The starting design is a 69-residue minibinder that lies against strands and a short helical stretch of its target, mitochondrial m-AAA protease-interacting protein 1.

Target sequence: MELLFGSSFVYLARDSHQRAFALVSKLLSECKFDALEELVAHEVLQKLKEKCVLLPDNHKSALAAAADEIMYTTTGDVGIFYDKSGRKYVSILMRFWYLTSADLPDETPDGTKVFQIVIGDENVKETKRLLTADYEFHREFTQGVQPHWIITRIEHSKILE

Starting design: QKRPDRIRELAKKIVRSLKERLSDSGSADEDEQAEIIAELIPEIFREDDISVTKEELREFFQYAMERVR

The binder's second helix runs across the target's Tyr72, Thr74, Arg95, Trp97, Phe115 and Ile117. In the following loop, the binder's Val52 pairs its backbone with the target's Val118 and Gly120. The third helix covers the target's Met71, Tyr72 and Leu99 and reaches its acidic Asp68 and Glu69.

All structures and effects described here are computed rather than measured. Each trial mutates the parent sequence, meaning the best design so far.

## Trial 1

Is D31I predicted to make the binder stickier? No, about equally sticky. In the binder's second helix, Asp31 hydrogen-bonds to the target's Thr74 and forms a salt bridge with its Arg95. Isoleucine loses both but still rests against Arg95, so nonpolar contact may offset the loss. The parent sequence stays.

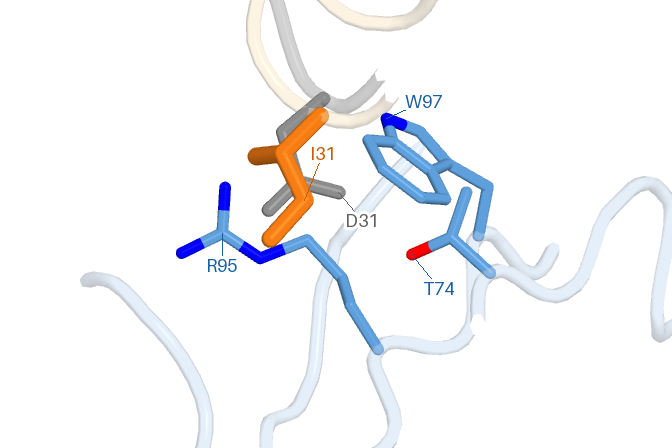
D31I beside the target's Thr74, Arg95 and Trp97, with the old side chain gray, the new one orange and target residues blue. Throughout, dashed lines are the polar contacts of just the one model drawn; the text counts only contacts that most of the models share.

## Trial 2

Does Q62M give better predicted affinity than the parent sequence? No, about equal affinity. Glutamine and methionine at this third-helix position both only graze the target's Tyr72, which probably leaves a greasier side chain little to bury. The mutation is dropped.

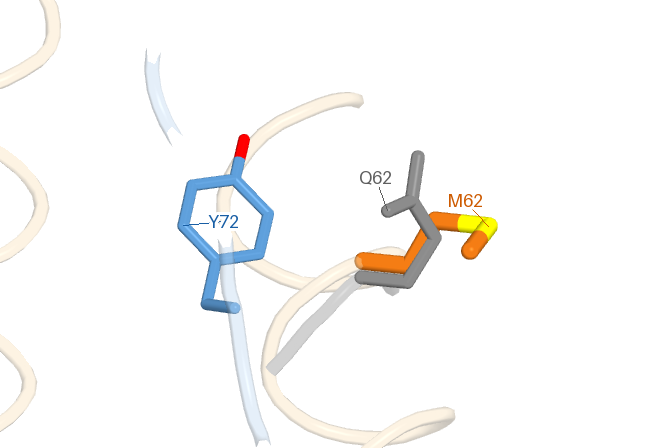
Q62M near the target's Tyr72.

## Trial 3

Does D31S cost any predicted binding? No, it gains binding. Serine keeps the hydrogen bond to the target's Thr74 while giving up contact with Arg95, and the binder's Glu35 gains a hydrogen bond to the target's Trp97. A neutral hydroxyl may be easier to tuck into this spot than a carboxylate, which is costly to strip of water. D31S joins the parent sequence.

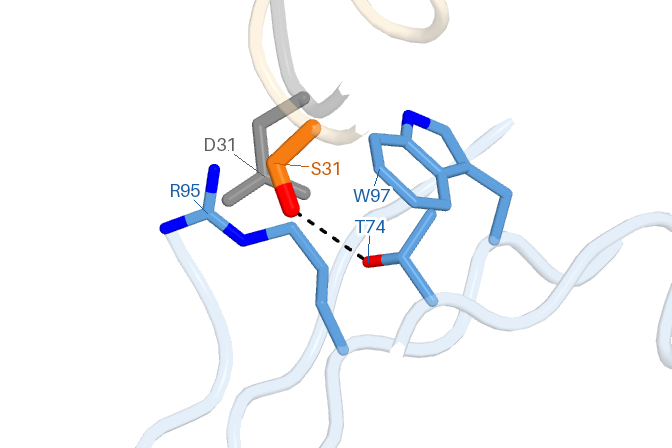
D31S with the target's Thr74, Arg95 and Trp97.

## Trial 4

Is S31T expected to weaken or strengthen the association? It strengthens it. Threonine preserves the hydrogen bond to the target's Thr74 and restores packing against Arg95, plausibly through its extra methyl group. Elsewhere, the binder's Pro42 meets the target's Ile117, and its Glu35 loses the bond to Trp97. Thr31 is carried forward.

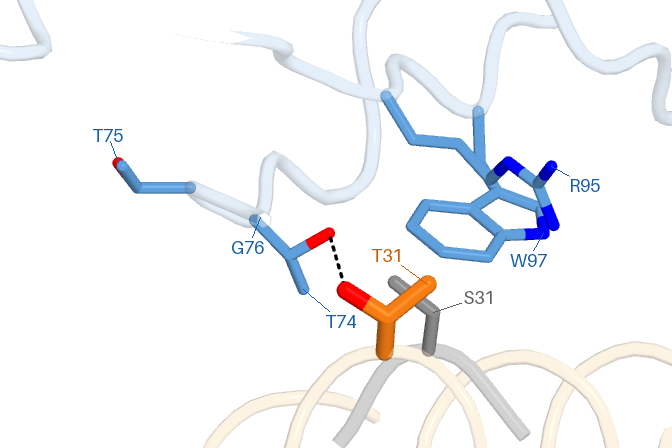
S31T among the target's Thr74, Thr75, Gly76, Arg95 and Trp97.

## Trial 5

Does T31I+M65I make the modelled binder stickier? No, less sticky. The binder's Ile31 touches the target's Thr74 and Arg95 but has no hydroxyl to bond with. In the third helix, Ile65 lies against the target's Tyr72 as methionine does. The missing hydrogen bond is a plausible cause, though M65I may contribute. Neither mutation is kept.

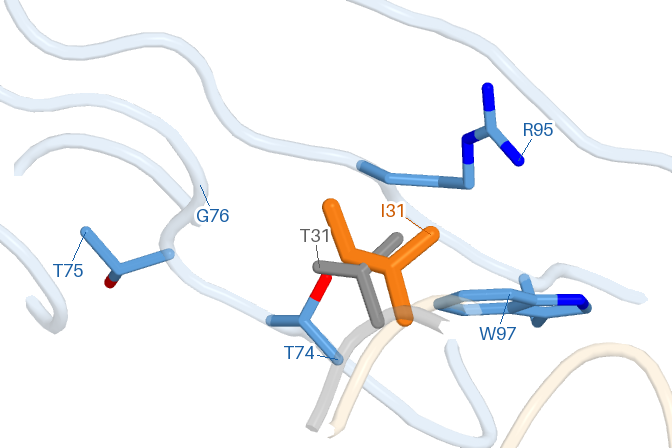
T31I among the target's Thr74, Thr75, Gly76, Arg95 and Trp97.

## Trial 6

Does A38F improve on the computed affinity of the parent sequence? No, affinity is poorer. The binder's Ala38, in the second helix, sits against the target's Trp97. Phenylalanine also reaches Phe115, Leu130 and Thr132, but the binder's Pro42 parts from the target's Ile117. The ring may prop the helix away from its seat despite the added contacts. Alanine stays.

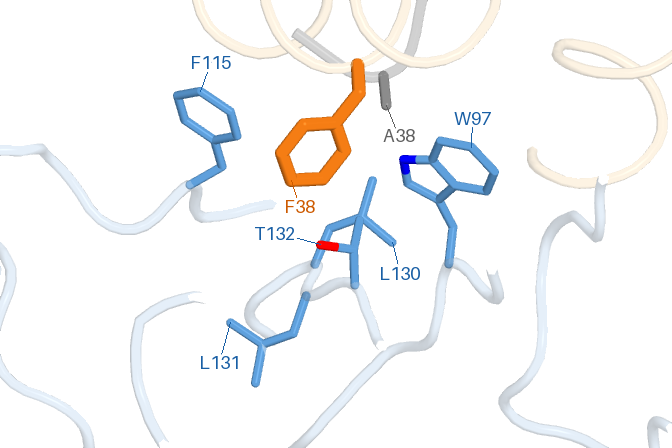
A38F with the target's Trp97, Phe115, Leu130, Leu131 and Thr132.

## Trial 7

Does A28V carry a predicted cost in binding? No, binding holds. Neither alanine nor valine at this binder loop position makes lasting contact with the target, which likely explains the indifference. The parent sequence is unchanged.

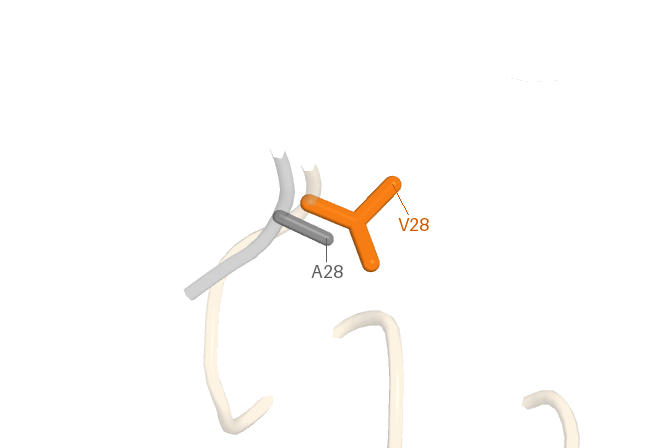
A28V, with no target residue close enough to be drawn.

## Trial 8

Does E30D weaken or strengthen the modelled association? It does neither. The binder's Glu30, early in the second helix, hydrogen-bonds to the target's Tyr72 and leans on Thr74. The shorter aspartate loses that bond and only brushes Thr74, suggesting that these contacts contribute little. The mutation is set aside.

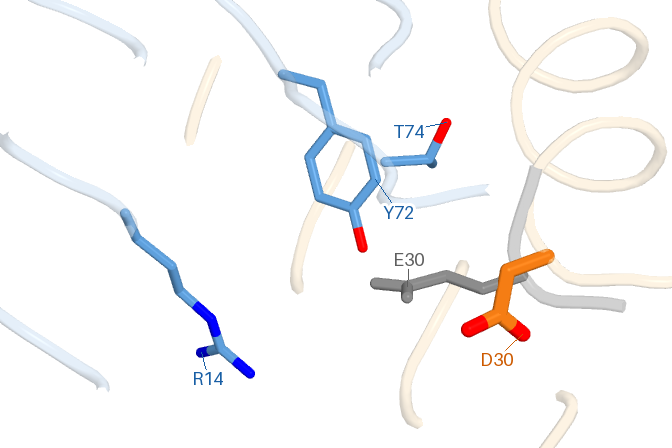
E30D near the target's Arg14, Tyr72 and Thr74.

## Trial 9

Is A34S+E35R expected to make the binder stickier? No, much less sticky. In the second helix, Ala34 nestles against the target's Tyr72 and Trp97, while Glu35 forms a salt bridge with its Arg95. The binder's Ser34 leaves Tyr72 and bonds to Arg95, and its Arg35 finds no stable partner. The hydrogen bonds from binder positions 30 and 31 also vanish.

Charge repulsion from Arg95, or a hydroxyl on a nonpolar patch, could displace the helix, but the trial cannot separate them. Both mutations are discarded.

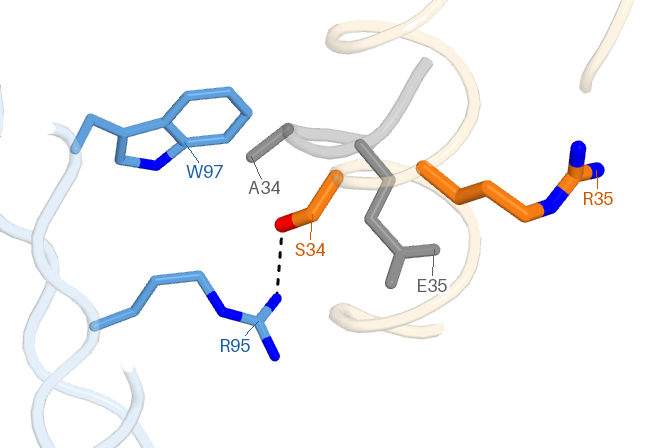
A34S+E35R by the target's Arg95 and Trp97, with the old binder laid onto the new pose.

## Trial 10

Does F45Y give better predicted affinity than the parent sequence? No, poorer affinity. Either ring at this second-helix position rests on the target's Ile117, and the variant even adds contacts elsewhere, so the contacts do not explain the decline. Phenylalanine is retained.

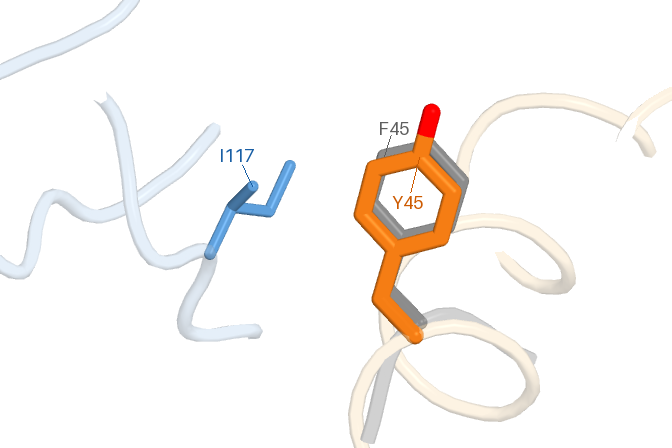
F45Y against the target's Ile117.

## Trial 11

Does L57A cost any computed binding? Yes, a great deal is lost. From the third helix, Leu57 packs against the target's Met71 and Leu99. Alanine only skims Met71, Ile117 and Ile119, and the binder's Pro42 loses its hold on Ile117. Shortening the side chain probably leaves a hollow in this hydrophobic patch. Leucine stays.

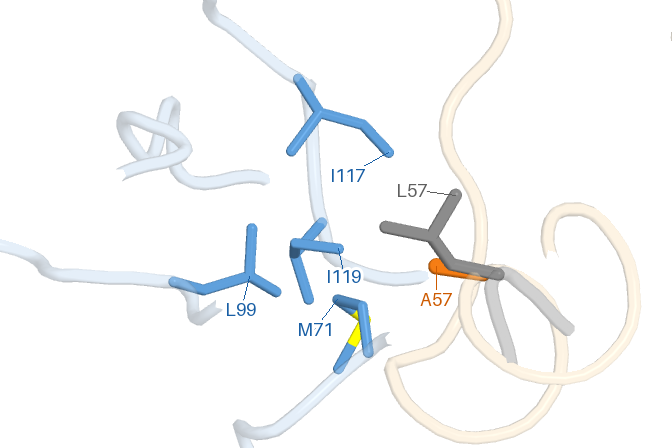
L57A facing the target's Met71, Leu99, Ile117 and Ile119.

## Trial 12

Is E30V+A38L predicted to weaken or strengthen the association? It weakens it. The binder's Val30 trades glutamate's contacts with the target's Tyr72 and Thr74 for a backbone hydrogen bond to Arg95. Position 38 leaves the target's Trp97 for Leu130, Leu131 and Thr132, and the binder's Thr31 loses its partners. This looks like a shifted helix and echoes A38F, although neither mutation is isolated here. The pair is dropped.

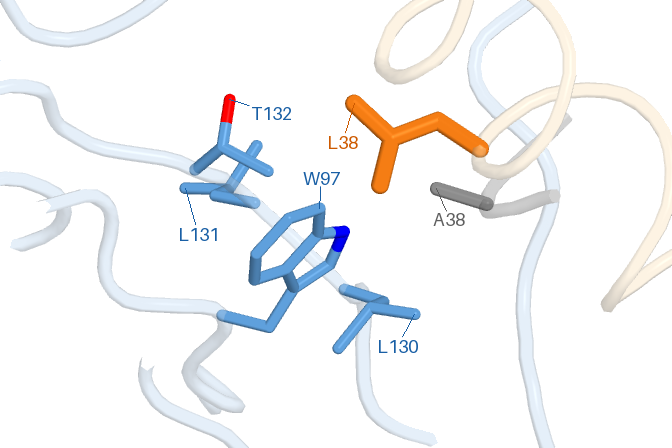
A38L with the target's Trp97, Leu130, Leu131 and Thr132, with the old binder laid onto the new pose.

## Trial 13

Does E30R+E35W make the modelled binder stickier? No, far less sticky. The binder's Arg30 only grazes the target's Tyr72, to which glutamate hydrogen-bonds. Its Trp35 touches the target's Thr132 but cannot replace the salt bridge to Arg95. Two acidic side chains go at once, so this trial alone cannot assign the loss. Neither mutation is kept.

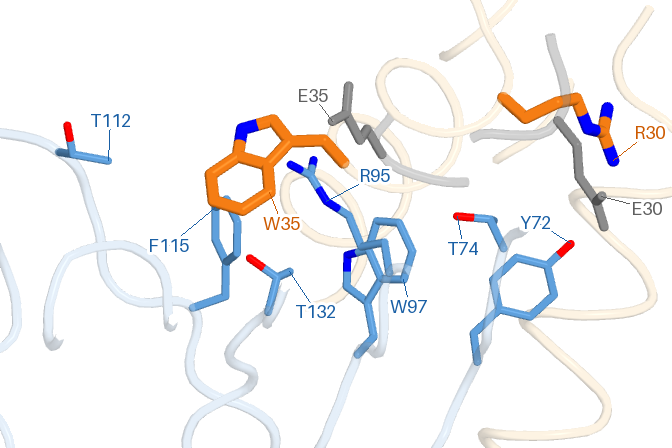
E30R+E35W with the target's Tyr72, Thr74, Arg95, Trp97, Thr112, Phe115 and Thr132.

## Trial 14

Does E30R alone give better expected affinity than the parent sequence? No, about equal affinity. Arginine gives up the hydrogen bond to the target's Tyr72 and scarcely reaches Thr74. Since binder position 30 tolerates even a charge reversal, the previous loss points to E35W, alone or through the combination. The parent sequence stays.

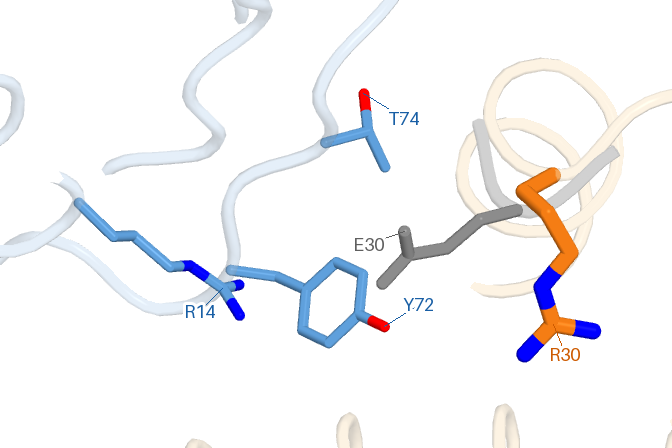
E30R near the target's Arg14, Tyr72 and Thr74.

## Trial 15

Does V52R+L57E cost any predicted binding? Yes, a large amount. In the parent sequence, Val52 pairs with the backbone of the target's Val118 and Gly120, and Leu57 covers its Met71 and Leu99. The variant's placement is too uncertain to read new contacts from. A charge in the hydrophobic site of Leu57 is a likely problem, given L57A, but V52R may also matter. Both are discarded.

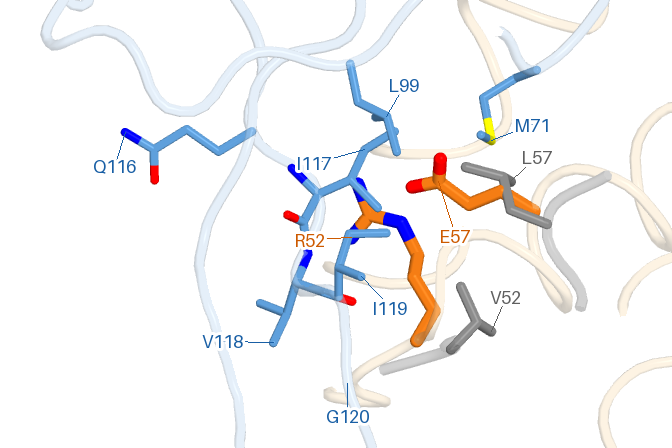
V52R+L57E by the target's Met71, Leu99 and Gln116 through Gly120, with the variant laid onto the earlier design's pose.

## Trial 16

Does E35D+D49G weaken or strengthen the computed association? It strengthens it. The binder's Asp35 keeps the salt bridge to the target's Arg95, packs against that residue and adds a hydrogen bond to Trp97. Binder loop position 49 has no persistent target contact as aspartate or glycine, while nearby Ser51 loses touch with the target's Lys125.

The shorter acid may fit more snugly, but glycine could also help by easing the loop's turn, so the credit belongs to the pair. Both mutations are carried forward.

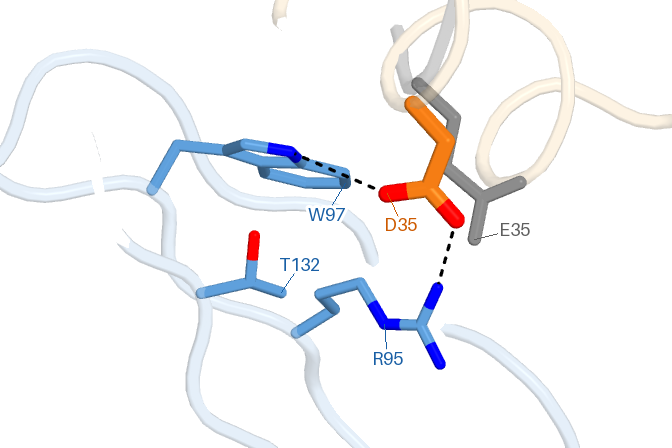
E35D with the target's Arg95, Trp97 and Thr132.

## The best design and what the target wants

The best design carries D31T+E35D+D49G relative to the start. It is predicted to bind far better, with a confidently modelled interface.

Final design: QKRPDRIRELAKKIVRSLKERLSDSGSADETEQADIIAELIPEIFREDGISVTKEELREFFQYAMERVR

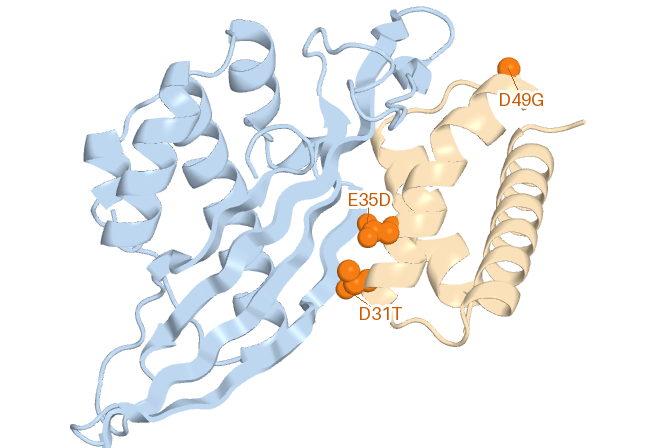
The whole final complex, with the target pale blue, the binder pale orange and side chains that differ from the start as orange spheres.

The predictions favor a substantial hydrophobic side chain at binder position 57, where leucine covers the target's Met71 and Leu99. Along the second helix, they favor a small hydroxyl side chain at 31 for the target's Thr74, with threonine doing best, and an acid at 35 for its Arg95. Alanine at 38 suits the close approach to the target's Trp97, and phenylalanine is preferred to tyrosine at 45.

The best design also retains Ala34 against the target's Tyr72 and Trp97, the backbone pairing of Val52, the salt bridges from Lys54 to the target's Asp68 and Glu69, and packing by Ile41, Pro42, Arg58, Phe61 and Met65. None of these is tested alone. Binder positions 28, 30 and 62 tolerate the single mutations tried.

The predictions argue against bulk at 38, against shrinking Leu57 and, less directly, against a charge at 57 or a basic or bulky aromatic residue at 35. On this surface, a close fit with well-placed polar partners appears to matter more than extra contact.